# Side-chain changes in a nanobody modelled against a RelE/StbE family toxin

The starting design was a 125-residue nanobody (VHH) directed at a bacterial type II toxin-antitoxin mRNA interferase toxin of the RelE/StbE family.

Target sequence: MRTIERSSTFKRDYKHTKANPQHRSDLDALVMKILAALVADQTLPASNRDHALSGQWTGNRECHIKPDLLLVYRKLDHNILRLVRLGSHSELFS

Starting design: QVQLQESGGGLVQAGGSLRLSCAASGRINSNYIIGWFRQAPGKEREFVAAISLRDNDTKYVDSVKGRFTISRDNSKNTVYLEMNSLKPEDTAVYYCGAQLPPLTDEITASQVLYWGQGTQVTVSS

Numbering is sequential along each chain. All structures and effects described here were computed, and none was measured.

Most contacts came from the binder's CDR3. Leu100 lay against target Ile4, Met32, Leu35 and Ala36, while Leu103 met Tyr14, Val31 and Met32 and hydrogen-bonded through its backbone to Arg6. Binder Thr104, Ser110, Gln111 and Leu113 added contacts with the target's helices, and CDR1 reached its N-terminus. Changed positions below all belong to the binder.

## 1. p.Pro101Ser

Pro101 in CDR3 grazed target Ile4 and Met32. With serine, the variant performed about as well as the starting design in silico and was not kept. Ser101 still brushed Met32, suggesting that this side chain contributed little direct contact.

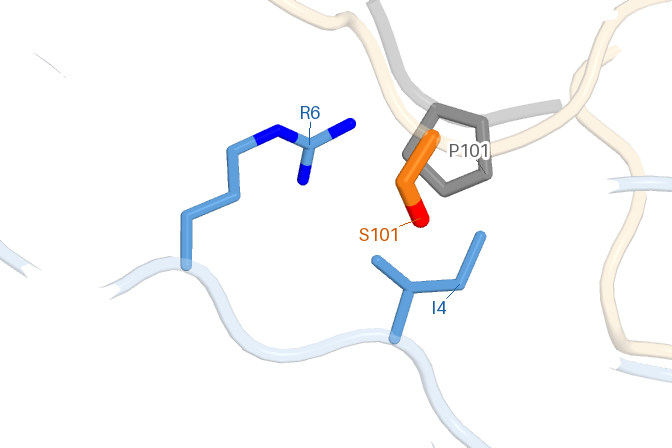
The p.Pro101Ser change, with the old side chain in gray, the new one in orange and target Ile4 and Arg6 in blue. Here and below, any dashes link polar atoms that lie close in one sampled model; the text counts only contacts that most of the models share.

## 2. p.Asn29Ser

Asn29 in CDR1 rested on target Met1. Serine was expected to enhance affinity and was carried forward. The Met1 contact persisted, so a smaller residue may simply have fitted more easily beside the target's N-terminus.

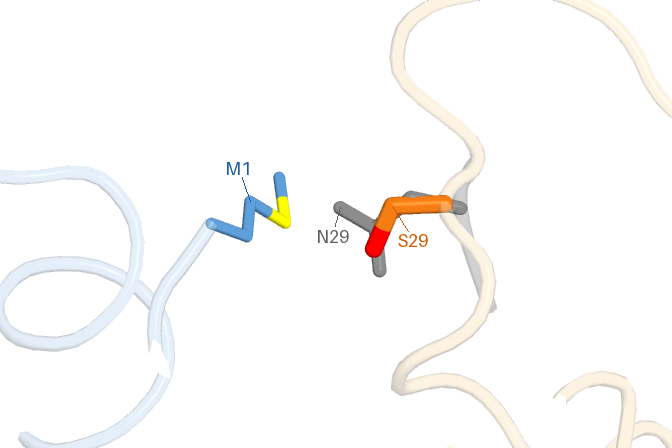
The p.Asn29Ser change beside target Met1.

## 3. p.Pro101Ser

This change was revisited with Ser29 present, where Pro101 only skimmed target Met32. The modelled interface deteriorated, and proline stayed. Ser101 made the same faint contact, but binder Leu103 lost its packing against target Leu35. Proline may help shape the loop, although the earlier neutral result suggests a context-dependent contribution.

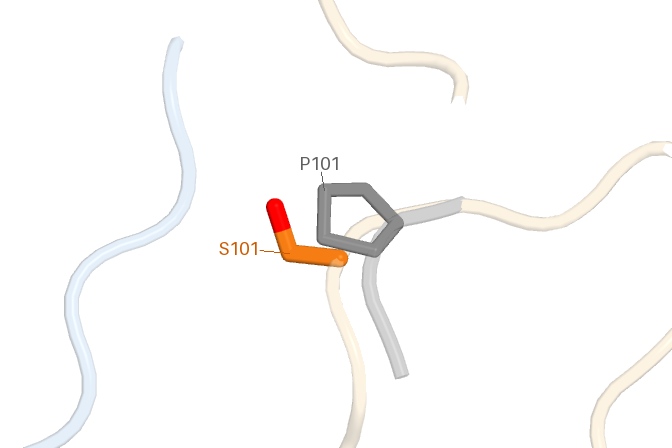
The p.Pro101Ser change, with no target residue near enough to be drawn.

## 4. p.Ser110Asn

Ser110 in CDR3 lay against target Asp28 and hydrogen-bonded to it. Asparagine underperformed the best design so far in silico. It only grazed target Ser25, Asp28 and Ala29, and the hydrogen bond was gone. The short hydroxyl side chain probably suited this spacing better than a longer amide.

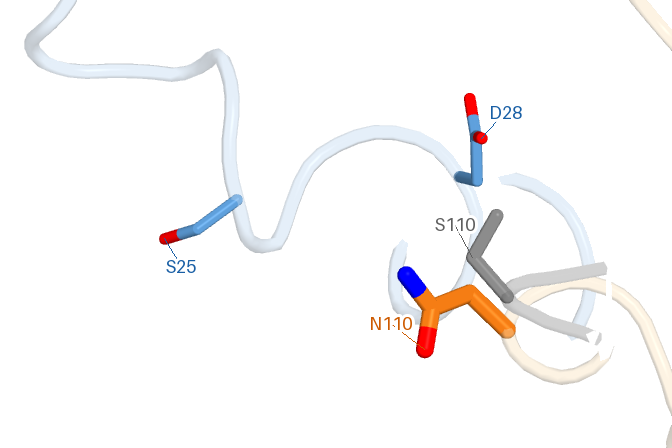
The p.Ser110Asn change near target Ser25 and Asp28.

## 5. p.Leu100Met and p.Leu103Phe

In CDR3, Leu100 contacted target Ile4, Leu35, Ala36 and Val39. Leu103 contacted Tyr14, Val31, Met32 and Leu35, with its backbone bonded to Arg6. Together, the changes were expected to reduce affinity sharply and were discarded. No reliable binding arrangement emerged. Both replacements were hydrophobic, suggesting a problem of shape, but neither could be blamed individually.

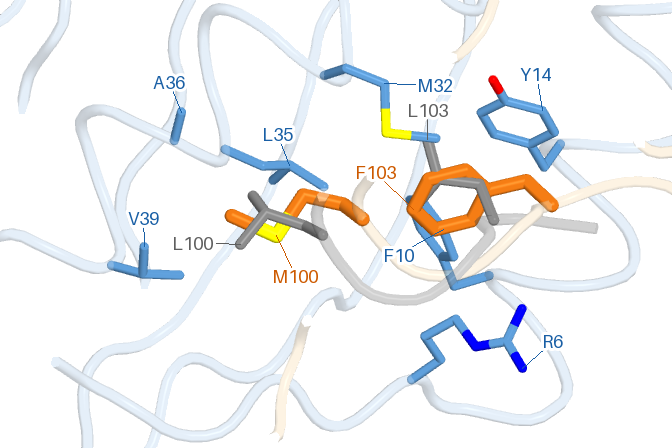
The p.Leu100Met and p.Leu103Phe changes among target Arg6, Phe10, Tyr14, Met32, Leu35, Ala36 and Val39.

## 6. p.Leu113Tyr

Leu113 in CDR3 leaned on target Met32. The modelled interface deteriorated markedly with tyrosine, so leucine remained. Tyr113 reached both Met32 and Ala36, while binder Leu100 lost Ala36. The ring may have crowded its neighbor off the target helix.

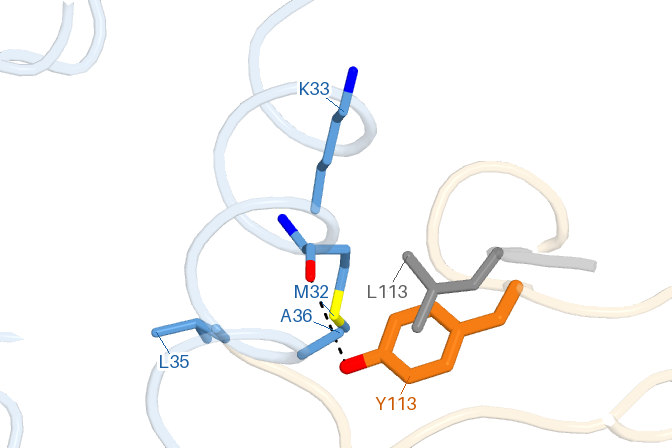
The p.Leu113Tyr change beside target Met32, Lys33, Leu35 and Ala36.

## 7. p.Leu100Gly and p.Leu113Val

Leu100 covered target Ile4, Leu35, Ala36 and Val39, and Leu113 met Met32. The double variant underperformed severely in silico and was dropped. The model could not place it confidently, plausibly because both changes removed hydrophobic bulk facing the same helix.

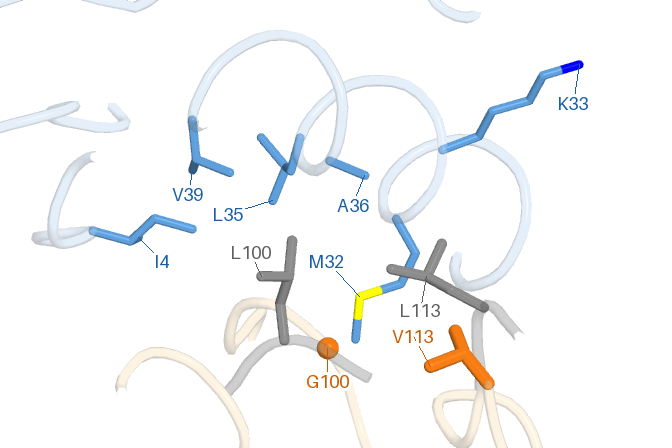
The p.Leu100Gly and p.Leu113Val changes near target Ile4, Met32, Leu35, Ala36 and Val39.

## 8. p.Asn31Ser and p.Leu103Met

Asn31 in CDR1 hydrogen-bonded to the backbone of target Arg2. Leu103 bonded through its backbone to Arg6 and packed against Tyr14, Val31, Met32 and Leu35. The modelled interface improved, and both changes entered the best design so far.

Ser31 only brushed Met1 and Arg2. Met103 preserved the backbone bond and packed against Arg6, Phe10, Tyr14, Leu35 and Leu83. Its longer, flexible side chain may have reached further between the target's helices and strands, although neither change was tested alone.

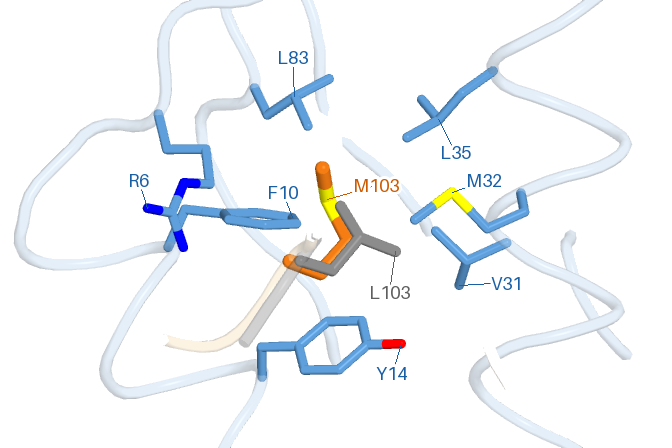
The p.Leu103Met change among target Arg6, Phe10, Tyr14, Val31, Met32, Leu35 and Leu83.

## 9. p.Leu113Ile

Leu113 now touched both target Met32 and Ala36. Isoleucine was expected to reduce affinity and was not adopted. It retained only Met32, perhaps because branching nearer the backbone fitted the helix surface less well.

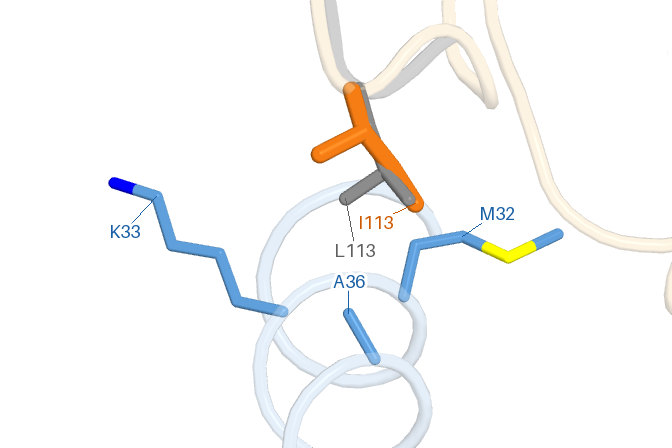
The p.Leu113Ile change beside target Met32, Lys33 and Ala36.

## 10. p.Pro102Asp

Pro102 in CDR3 made glancing contact with target Arg6 and Met32. Aspartate underperformed by a wide margin in silico and was rejected. Yet its backbone bonded to Arg6, and binder Ser31, Pro101 and Met103 gained contacts with target Arg2, Ile4 and Met32, respectively. These gains did not explain the outcome, which might reflect the loss of proline's rigidity.

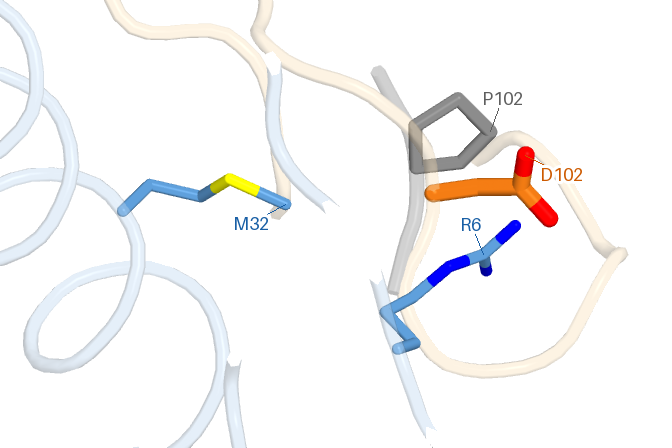
The p.Pro102Asp change near target Arg6 and Met32.

## 11. p.Leu113Phe

Leu113 sat against target Met32 and Ala36. A large reduction in affinity was predicted for phenylalanine, which was set aside. No dependable pose was found. Together with the tyrosine result, this suggested insufficient room for an aromatic ring, with or without a hydroxyl.

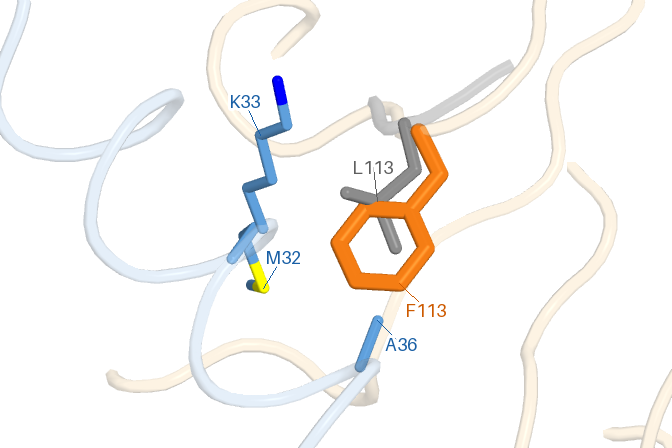
The p.Leu113Phe change, with the variant overlaid on the earlier pose beside target Met32, Lys33 and Ala36.

## 12. p.Tyr32Arg

Binder Tyr32, in CDR1, lightly touched target Met1. With arginine the modelled interface deteriorated substantially, and tyrosine was retained. Arg32 was similarly peripheral, but binder Leu100 lost target Val39, and both Leu100 and Met103 gained Met32. This rearrangement hinted that tyrosine helped position CDR3.

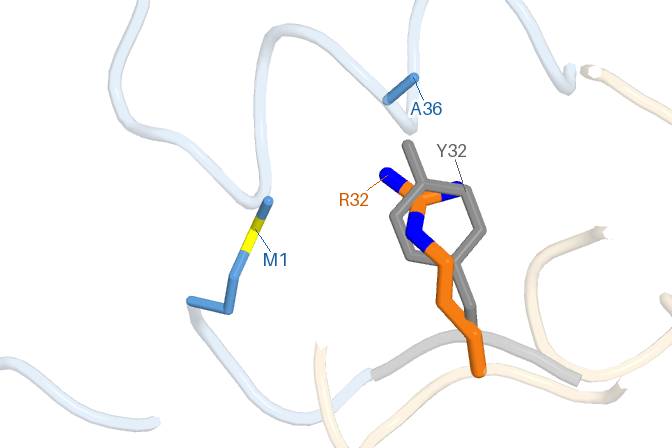
The p.Tyr32Arg change near target Met1 and Ala36.

## 13. p.Pro102Asn

Pro102, which skimmed target Arg6 and Met32, was replaced with an uncharged amide. The variant greatly underperformed the best design so far in silico. As with aspartate, its backbone bonded to Arg6, and binder Ser31 bonded to the backbone of target Arg2. Charge alone therefore seemed an unlikely cause, leaving loss of the proline ring as a plausible shared explanation.

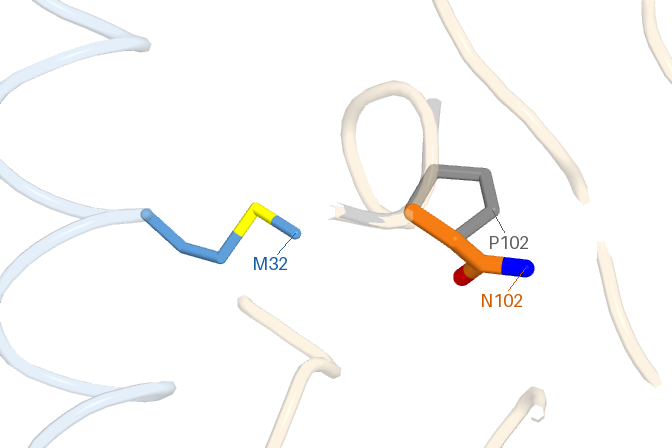
The p.Pro102Asn change near target Met32.

## 14. p.Leu100Gly

This change, now made alone, removed the side chain contacting target Ile4, Leu35, Ala36 and Val39. It was expected to reduce affinity and was not kept.

Gly100 scarcely reached Ile4, and the binder shifted. In CDR1, Ser29 bonded to target Thr3, while Tyr32 bonded to the Arg2 backbone and packed against Ile4. In CDR3, Met103 lost its Arg6 bond and Leu35 contact, and Gln111 lost its packing against Asp28. Leu100 thus appeared to anchor the loop.

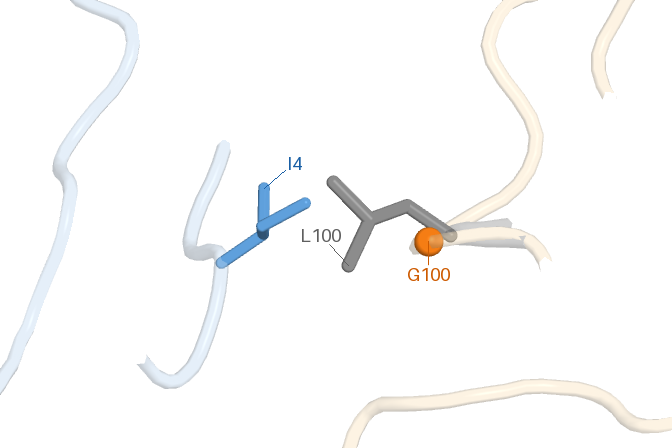
The p.Leu100Gly change near target Ile4, with the old binder overlaid on the new pose.

## 15. p.Ser29Thr

Ser29 lay against target Met1. Threonine left the modelled interface essentially unchanged, so serine stayed. Thr29 kept the same contact, and its extra methyl group was apparently tolerated without benefit.

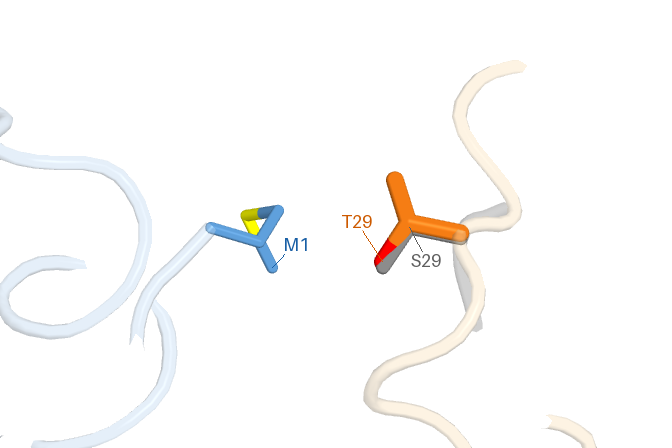
The p.Ser29Thr change beside target Met1.

## 16. p.Leu100Met and p.Met103Glu

Leu100 contacted target Ile4, Leu35, Ala36 and Val39. Met103 bonded through its backbone to Arg6 and packed against Arg6, Phe10, Tyr14, Leu35 and Leu83. This pair was expected to reduce affinity greatly and was discarded. The binder's placement became uncertain. Burying a carboxylate in a largely hydrophobic pocket could be costly, but Met100 also appeared in variant 5, so the cause remained unresolved.

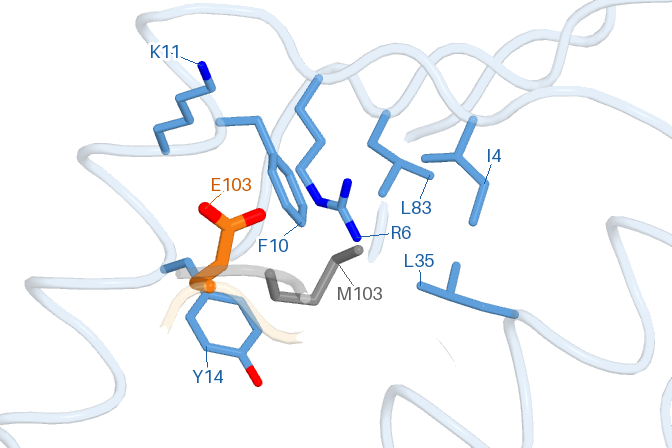
The p.Met103Glu change among target Ile4, Arg6, Phe10, Tyr14, Leu35 and Leu83.

## 17. p.Ser29Gly

Ser29 packed against target Met1. Glycine outperformed it in silico and became part of the best design so far. Gly29 hardly touched Met1, but binder Ser31 gained a hydrogen bond to the backbone of target Arg2. Less bulk or greater backbone freedom may have let CDR1 settle against the N-terminus.

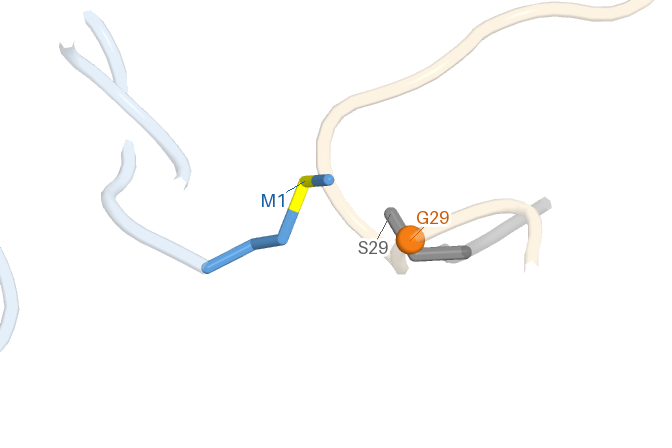
The p.Ser29Gly change beside target Met1.

## 18. p.Leu100Phe

Leu100 occupied the patch formed by target Ile4, Leu35, Ala36 and Val39. The modelled interface deteriorated sharply with phenylalanine, and leucine was kept.

Phe100 touched the same residues, but binder Met103 lost its bond and packing with target Arg6, and Ser31 lost Met1. The Pro102 backbone bonded to Arg6 instead, while binder Thr104 met target Lys15 and Asp105 formed a salt bridge with Lys11. The larger ring probably displaced the loop, at a cost these new contacts did not offset.

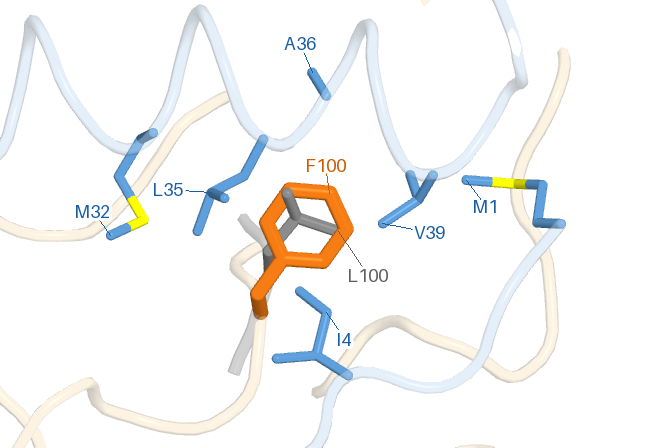
The p.Leu100Phe change among target Met1, Ile4, Met32, Leu35, Ala36 and Val39.

## 19. p.Gln99Leu

Gln99 in CDR3 just reached target Met32. Leucine was expected to reduce affinity considerably and was not adopted. It made no persistent target contact. Losing so faint a contact hardly explained the effect, and glutamine may have supported the loop's own structure.

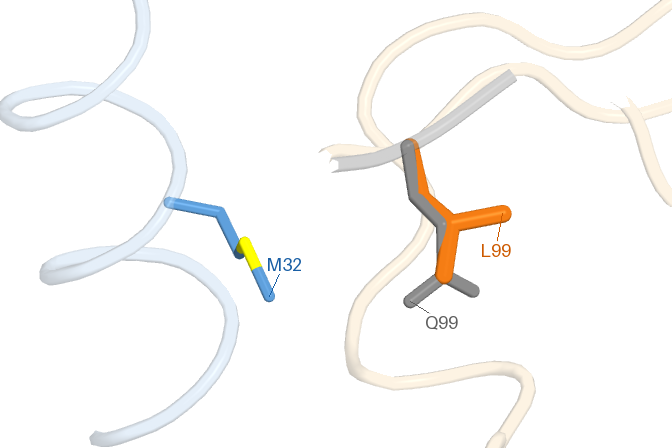
The p.Gln99Leu change near target Met32.

## The resulting design and the target's preferences

Variant 17 was the best overall, differing from the start by p.Asn29Gly, p.Asn31Ser and p.Leu103Met. It far outperformed the starting design in silico, with a confidently predicted interface that also included a hydrogen bond from Arg54 in CDR2 to target Thr3.

Final design: QVQLQESGGGLVQAGGSLRLSCAASGRIGSSYIIGWFRQAPGKEREFVAAISLRDNDTKYVDSVKGRFTISRDNSKNTVYLEMNSLKPEDTAVYYCGAQLPPMTDEITASQVLYWGQGTQVTVSS

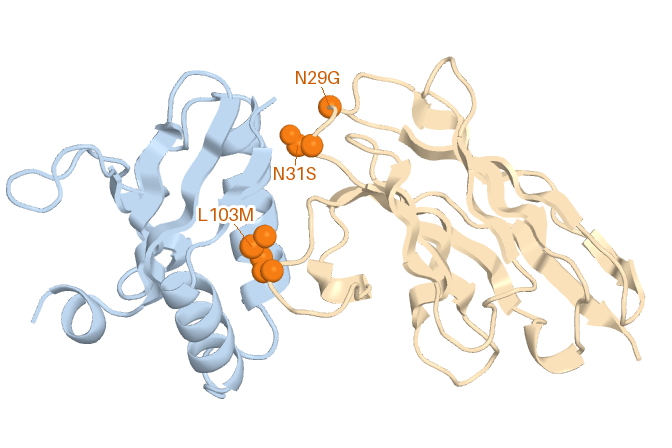
The final complex, with the target in pale blue, the binder in pale orange and side chains differing from the start as orange spheres.

The predictions favored closely fitted aliphatic side chains in CDR3: leucine at 100 against target Ile4, Leu35, Ala36 and Val39, and leucine at 113 against Met32. Methionine at 103, introduced together with Ser31, reached target Phe10, Tyr14, Leu35 and Leu83 while its backbone bonded to Arg6. At the polar edges, the predictions favored serine at 110 for target Asp28, and glycine at 29, with neighboring Ser31 bonded to the Arg2 backbone.

They also favored retaining binder Tyr32, Gln99, Pro102 and, less consistently, Pro101, despite their sparse target contacts. The changes to avoid, on these predictions, were aromatic rings at 100 or 113, glycine at 100, isoleucine at 113 and asparagine at 110, along with replacing Pro102 even when that brought additional hydrogen bonds.